# Shaping a minibinder against a NIPSNAP protein

The target is a NIPSNAP protein from Micromonosporaceae, or possibly one domain of it: MITCVVHYTIDPGQIEAFERFARAWMRLVRRHGGVHHGYFLPAEGASDRAEALFSFESLAAYERYRTRFGTDPEFLAADRIRDESGCVLRYERTFMRPLLPAD

The starting design is a 77-residue minibinder: SAAEEFKASADRLADELSAGAPDEIKAAVRETVAEMPEELFLIAEGVGESLEDALEAVRAFVESIVENGGKVYDDRQ

The predicted pose of the binder on its target:
């Protein structure tokens, strides 16, 4: 299992659009084989930083999800929210090894 | 080295998957696998994924390129 961590720099004036984008993207991750752990939005401290964490079973599962970005209508709709509002100023993605509680 | 062996395996797989494709698509696959396997190798080592499973990530990506007429989609999230 691998975890994708996305570090956003956002426009604080577009926080409502970012929330709409985030809600759409959480559904897309779940629809395409991932587990979304949530978006974490500014509350105290920097007003322009957000984090999202989601996991896939493998790099192969992640790549299958990523291949839908340019063709799936729901991905394209989420792209429009982000692009038309300008809510995301910068984006950085990294992979991390999850250490999850035992069940 | 294991990195060189993985790259060779990825190159061989890419050639196999694009063998029946037009030359333009073969070129797009070759450009993609020029750098991608090294990145995937580092990620797989870091997360403790086997190189066989990482090779399946190469397969998924190359199959997508072949199916989508040579288009490569960025990691925009």
């Amino acid at each position: 299992m691998i975890t994708c961590v996305v570090h956003y720099t956002i426009d604080p004036g577009q926080i409502e659009a970012f929330e709409r984008f985030a809600r759409a993207w959480m559904r897309l991750v779940r629809r395409h084989g991932g587990v979304h752990h949530g978006y974490f939005l500014p509350a105290e401290g920097a007003s322009d930083r957000a984090e999202a964490l989601f996991s896939f079973e493998s790099l192969a599962a992640y790549e299958r999800y990523r291949t839908r970005f340019g063709t799936d209508p729901e991905f394209l709709a989420a792209d429009r929210i982000r692009d038309e509002s300008g809510c995301v100023l910068r984006y950085e993605r990294t992979f991390m090894r999850p250490l999850l509680p035992a069940d | 080295s294991a990195a060189e062996e993985f790259k060779a395996s990825a190159d061989r797989l890419a050639d196999e998957l694009s063998a029946g494709a037009p030359d333009e698509i073969k070129a797009a696959v070759r450009e993609t696998v020029a750098e991608m396997p090294e990145e995937l190798f580092l990620i797989a080592e870091g997360v403790g994924e086997s190189l066989e499973d990482a090779l399946e990530a190469v397969r998924a990506f190359v199959e997508s390129i072949v199916e989508n007429g040579g288009k490569v989609y960025d990691d925009r999230q």

The site combines a helical stretch of the target, around L59 to F69, with strand residues including I2, Y91, R93 and F95. The binder's second helix meets target I2, L59 and F95, its third follows the helical stretch, and its tail reaches a cluster of aromatic side chains.

All structures and outcomes here come from prediction, and none from experiment. Each trial alters the working design, the best so far, and is compared with it. Substitutions are always in the binder.

## The helices and their neighboring loops

What happens with A44Q and F61A? Binder A44 grazes target L59, while F61 rests against target E63 and R66. Predicted affinity is lower. The variant cannot be placed reliably, so the lost ring is only a possible cause.

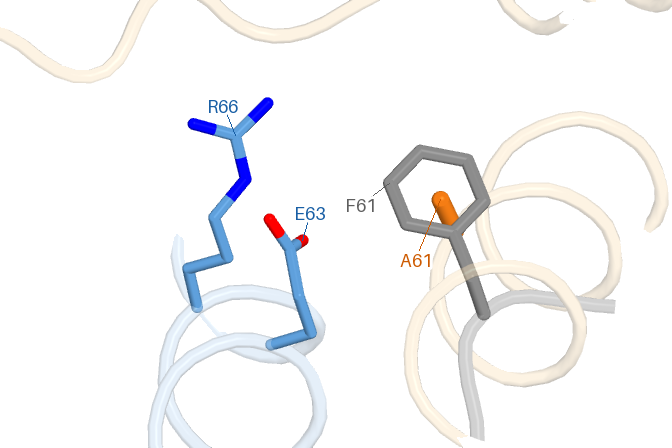
F61A beside target E63 and R66, with the old side chain gray, the new one orange and target residues blue. Dashes in these pictures mark polar contacts in a single prediction; the description keeps to bonds found in a majority of the models.

How does A60I fare? This third-helix alanine only brushes target A60, E63, R64 and T67. The variant comes out ahead in the prediction and becomes the working design. Isoleucine nestles against target A60, E63 and R64, probably covering nonpolar surface that a methyl group hardly reaches.

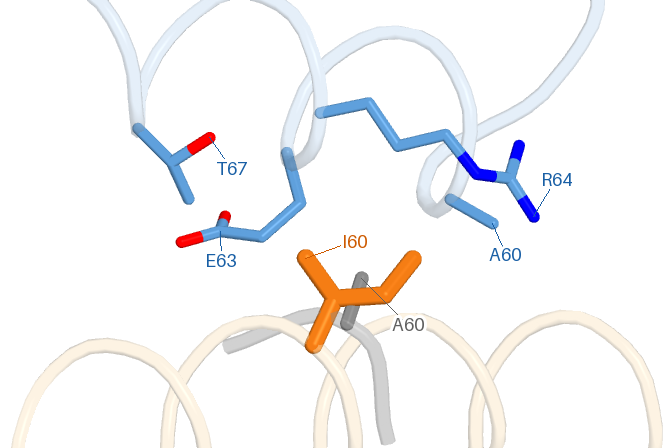
A60I among target A60, E63, R64 and T67.

What about I43W with D74V? Second-helix I43 lies against target L59 and F95, and D74 in the tail hydrogen-bonds to target Y91. The predicted loss is large, and no dependable binding arrangement emerges. Tryptophan may be too bulky, though valine also removes a polar group.

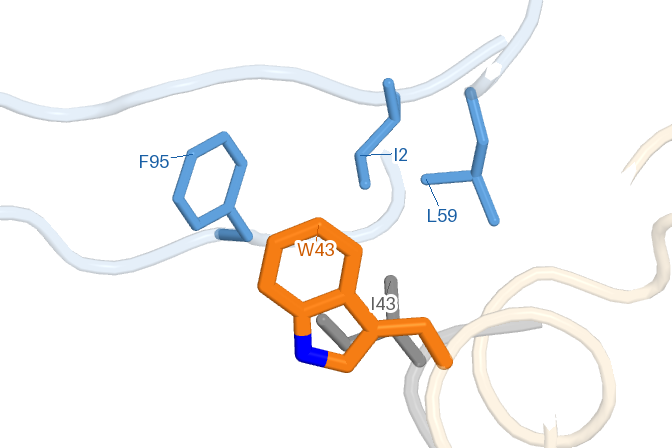
I43W near target I2, L59 and F95.

What do I60A and F61L do together? Binder I60 contacts target A60, E63 and R64, and F61 meets target E63 and R66. This is a poorer predicted binder. Both smaller replacements merely skim the target helix, suggesting looser packing.

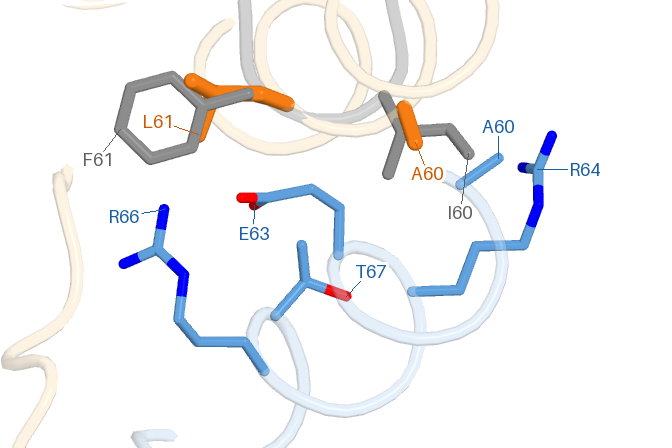
I60A and F61L facing target A60, E63, R64, R66 and T67.

How does I43W behave alongside Q77V? Binder I43 touches target L59 and F95. Terminal Q77 sits among target W25, Y65 and F69, hydrogen-bonding to Y62, Y65 and, through backbone, Y8. Predicted affinity is much lower, with no trustworthy placement. Valine cannot supply glutamine's side-chain hydrogen bonds, but either substitution could be responsible.

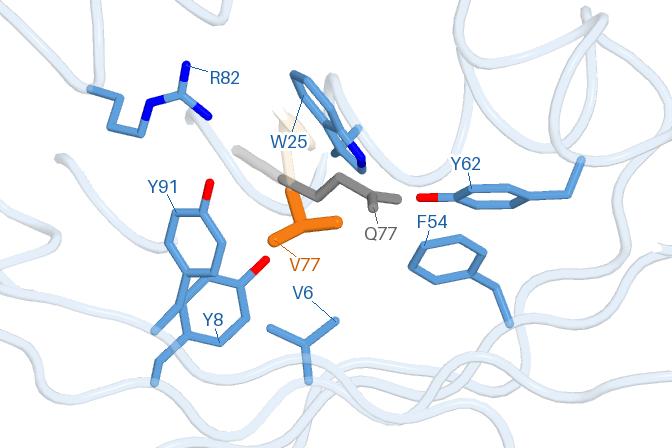
Q77V amid target V6, Y8, W25, F54, Y62, R82 and Y91.

What does I60S change? The isoleucine covers target A60, E63 and R64. Serine comes out far behind in the prediction, leaving the complex uncertain. The ranking of isoleucine over alanine, with serine's steep drop, suggests that nonpolar bulk matters here.

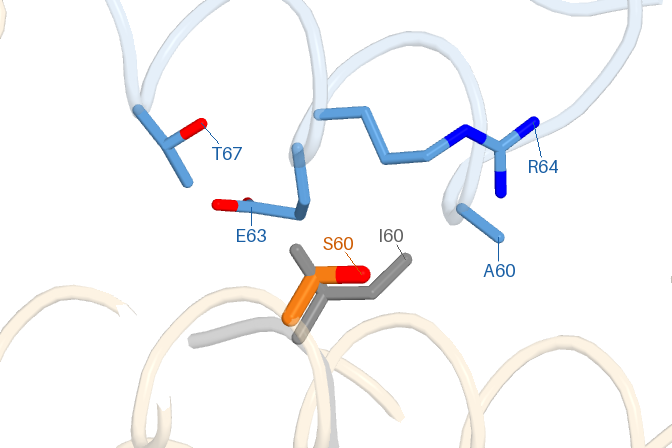
I60S opposite target A60, E63, R64 and T67.

## The tail and the turn between helices

What follows from E49D and D75L? Binder E49 touches target S58 and L59, hydrogen-bonding to the latter's backbone. Binder D75 forms a salt bridge with target R93, a hydrogen bond with Y62 and a backbone bond with Y91. The result is a large predicted loss. D49 keeps its backbone partner, but L75 trades its polar contacts for target F69 and F75, plausibly the costlier change.

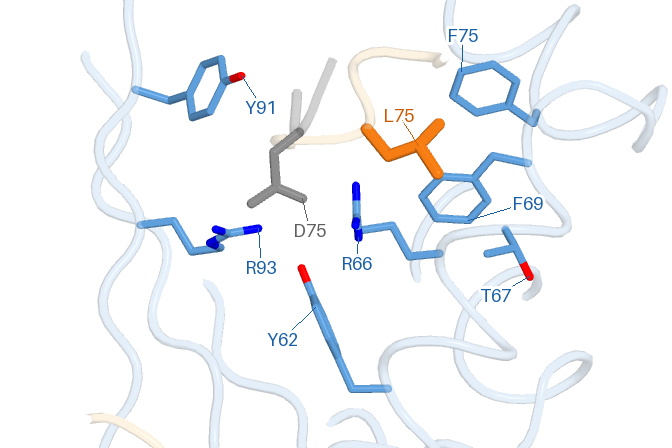
D75L with target Y62, R66, T67, F69, F75, Y91 and R93.

Where do V47A and D74P lead? Binder V47 leans on target I2 and R97, while D74 hydrogen-bonds to target Y91. Predicted affinity is higher, and both are carried forward. A47 still reaches target I2, and P74 meets target F69 and G70, perhaps also stiffening the tail. Binder E49 switches to the backbone of target M1, while binder D53 gains a hydrogen bond to target S58. Neither substitution can be credited alone.

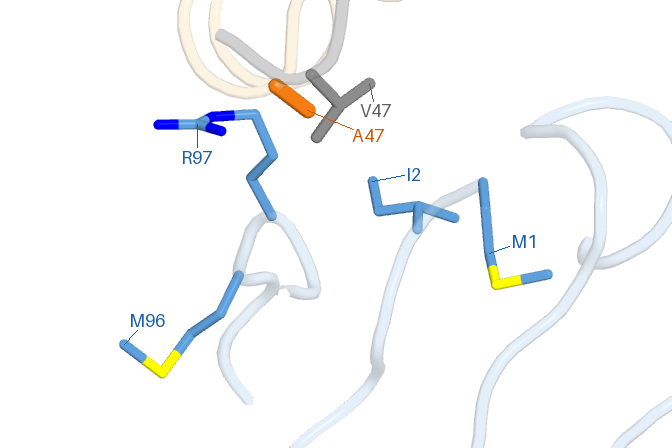
V47A beside target M1, I2, M96 and R97.

How do D53E and P74D compare? Third-helix D53 hydrogen-bonds to target S58 and the backbone of L59 and A60; binder P74 touches target F69 and G70. The pair comes out behind in the prediction. E53 only grazes target A60, and D74 scarcely reaches target F69. Aspartate's length probably suits capping the start of the target helix, although proline's packing is lost too.

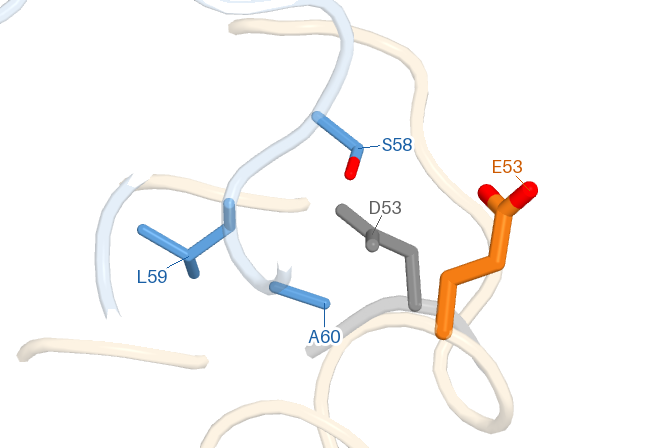
D53E next to target S58, L59 and A60.

What is the effect of D75Y with R76E? Binder D75 forms salt bridges with target R66 and R93, while R76 pairs with target D83 beside the like-charged R82. This is a much poorer predicted binder. Y75 lies against target Y62, R66 and R93, and E76 moves among target W25, F54 and F69. Binder Q77 loses its hydrogen bonds to target Y62 and Y65, so the new packing apparently cannot replace the polar network.

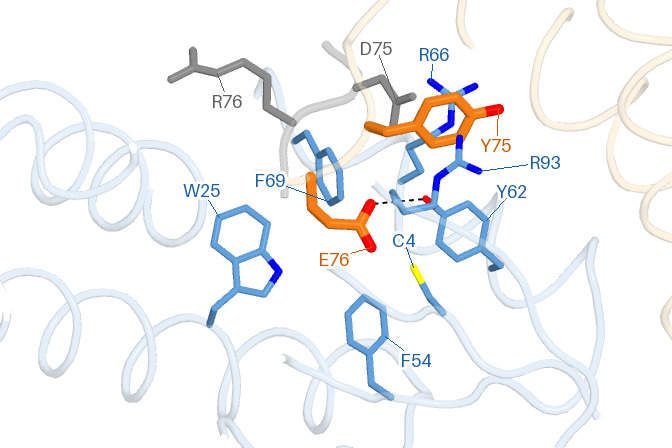
R76E and D75Y with target C4, W25, F54, Y62, R66, F69 and R93.

What comes of A57M and P74F? Third-helix A57 sits against target L59 and E63, and P74 against target F69 and G70. Predicted affinity is far lower. Either larger side chain might crowd the interface, but there is no reliable structure to check.

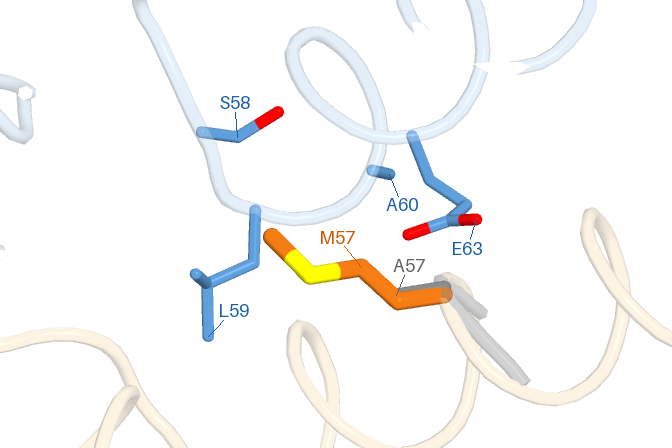
A57M laid onto the earlier design's pose, with target S58, L59, A60 and E63.

## Along the target helix and its edges

How do F61Q and R76H perform? Binder F61 contacts target E63, and R76 meets target R82 and D83. Together they bring a predicted loss. Q61 still touches target E63, whereas H76 settles on target Y91. Salt bridges to target D83 and, from binder E39, to target R93 disappear, which may contribute.

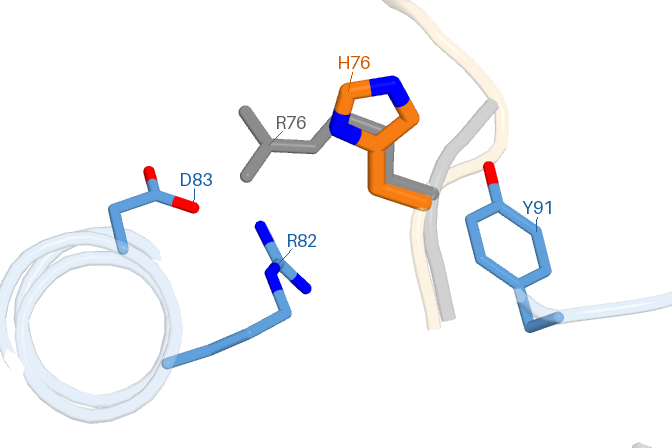
R76H near target R82, D83 and Y91.

What happens with I25V and E49K? Binder I25 has no consistent target partner, and E49 hydrogen-bonds to the backbone of target M1. The variant is a better predicted binder and becomes the working design. K49 bonds to the backbone of target E57 and lies along target L59. Lysine's long chain and hydrogen-donating tip may suit this spot, though V25 could act indirectly.

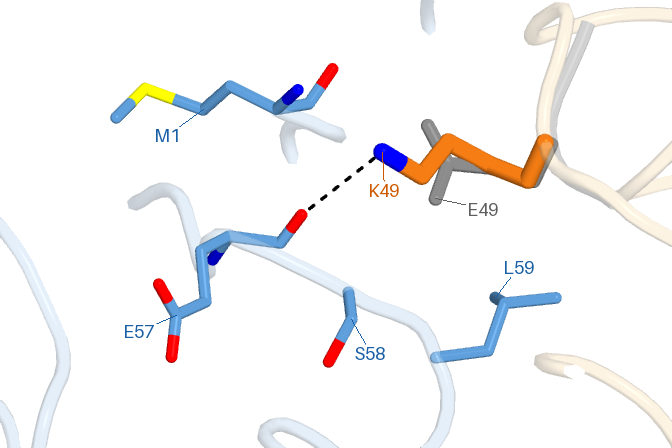
E49K among target M1, E57, S58 and L59.

What about E38Q with F61R? Binder E38 makes no lasting target contact, while F61 rests on target E63. There is a predicted gain, and both are kept. R61 preserves that packing and adds a salt bridge to target E63, plausibly outweighing repulsion from target R66. Contacts do not explain any contribution from Q38.

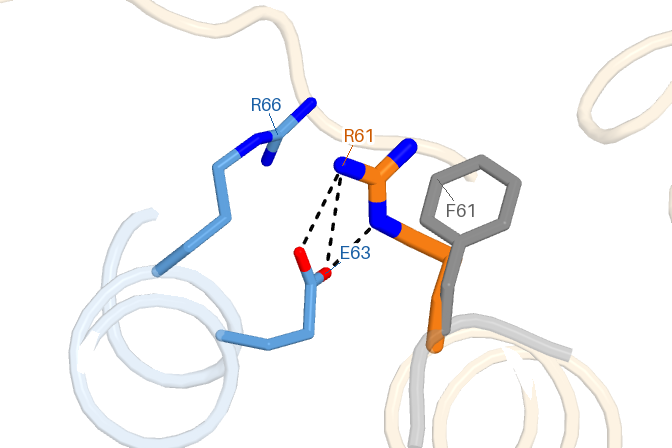
F61R facing target E63 and R66.

How does A57M fare alone? The alanine is tucked against target L59 and E63. Predicted affinity is lower. Methionine keeps both partners and adds target Y62, but binder Y73 and Q77 lose touch with target T71 and W25, respectively. Extra bulk may shift how the binder sits.

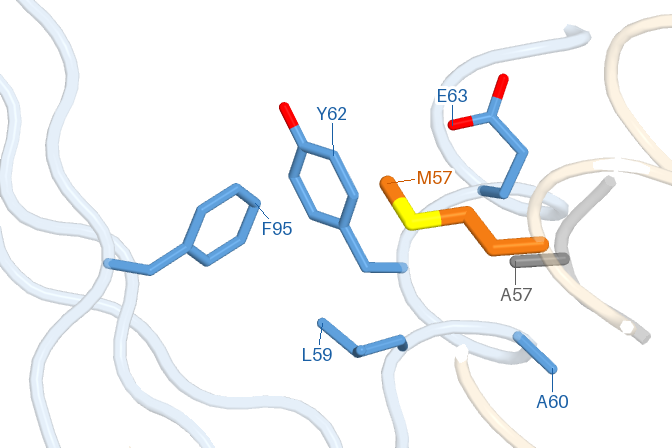
A57M beside target L59, A60, Y62, E63 and F95.

What do A47Q and D53Q bring? Binder A47 touches target I2, and D53 hydrogen-bonds to target S58, L59 and A60. The variant comes out far behind in the prediction. Q47 gains a bond to the backbone of target M1, but Q53 disengages and binder K49 loses its contacts. Losing the helix cap is a likely contributor.

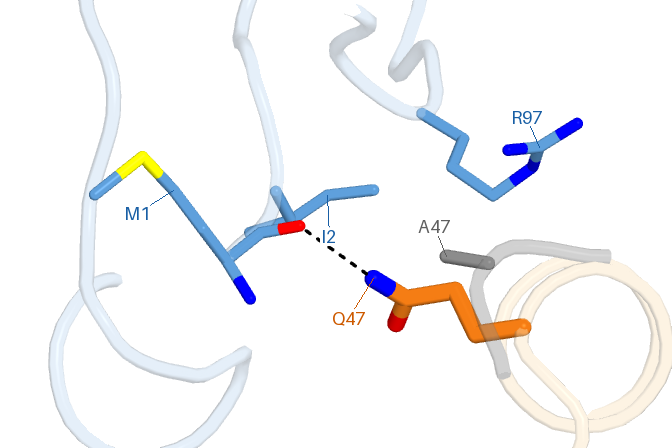
A47Q near target M1, I2 and R97.

## The whole interface

The best design carries I25V, E38Q, V47A, E49K, A60I, F61R and D74P, and its predicted affinity is far higher than the starting design's: SAAEEFKASADRLADELSAGAPDEVKAAVRETVAEMPQELFLIAEGAGKSLEDALEAVRIRVESIVENGGKVYPDRQ

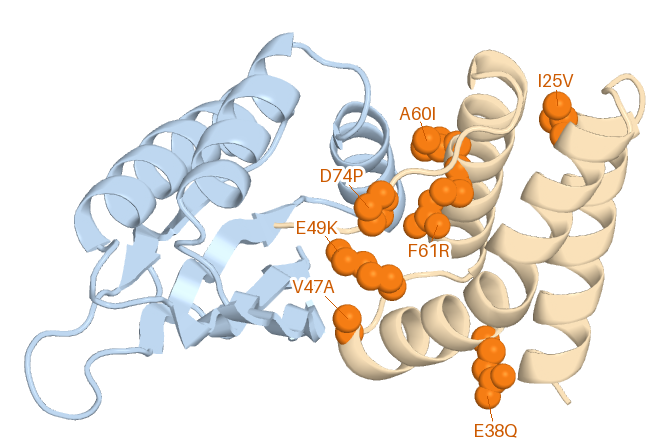
The final complex, with the target pale blue, the binder pale orange and side chains that differ from the start as orange spheres.

Along the target helix, the predictions favor nonpolar bulk at binder position 60 and a small residue at 57, the preferences tested by single substitutions. Paired substitutions suggest a capping aspartate at 53 and an arginine at 61, facing target E63. Nearby, they favor isoleucine at 43, alanine at 47 and lysine at 49.

In the binder's tail, the predictions favor proline at 74, aspartate at 75 for target R93, arginine at 76 for target D83, and glutamine at 77 for the target's tyrosines. They argue against alanine or serine at 60 and methionine at 57 and, less directly, against tryptophan at 43, longer side chains at 53 and hydrophobic replacements at 75 or 77.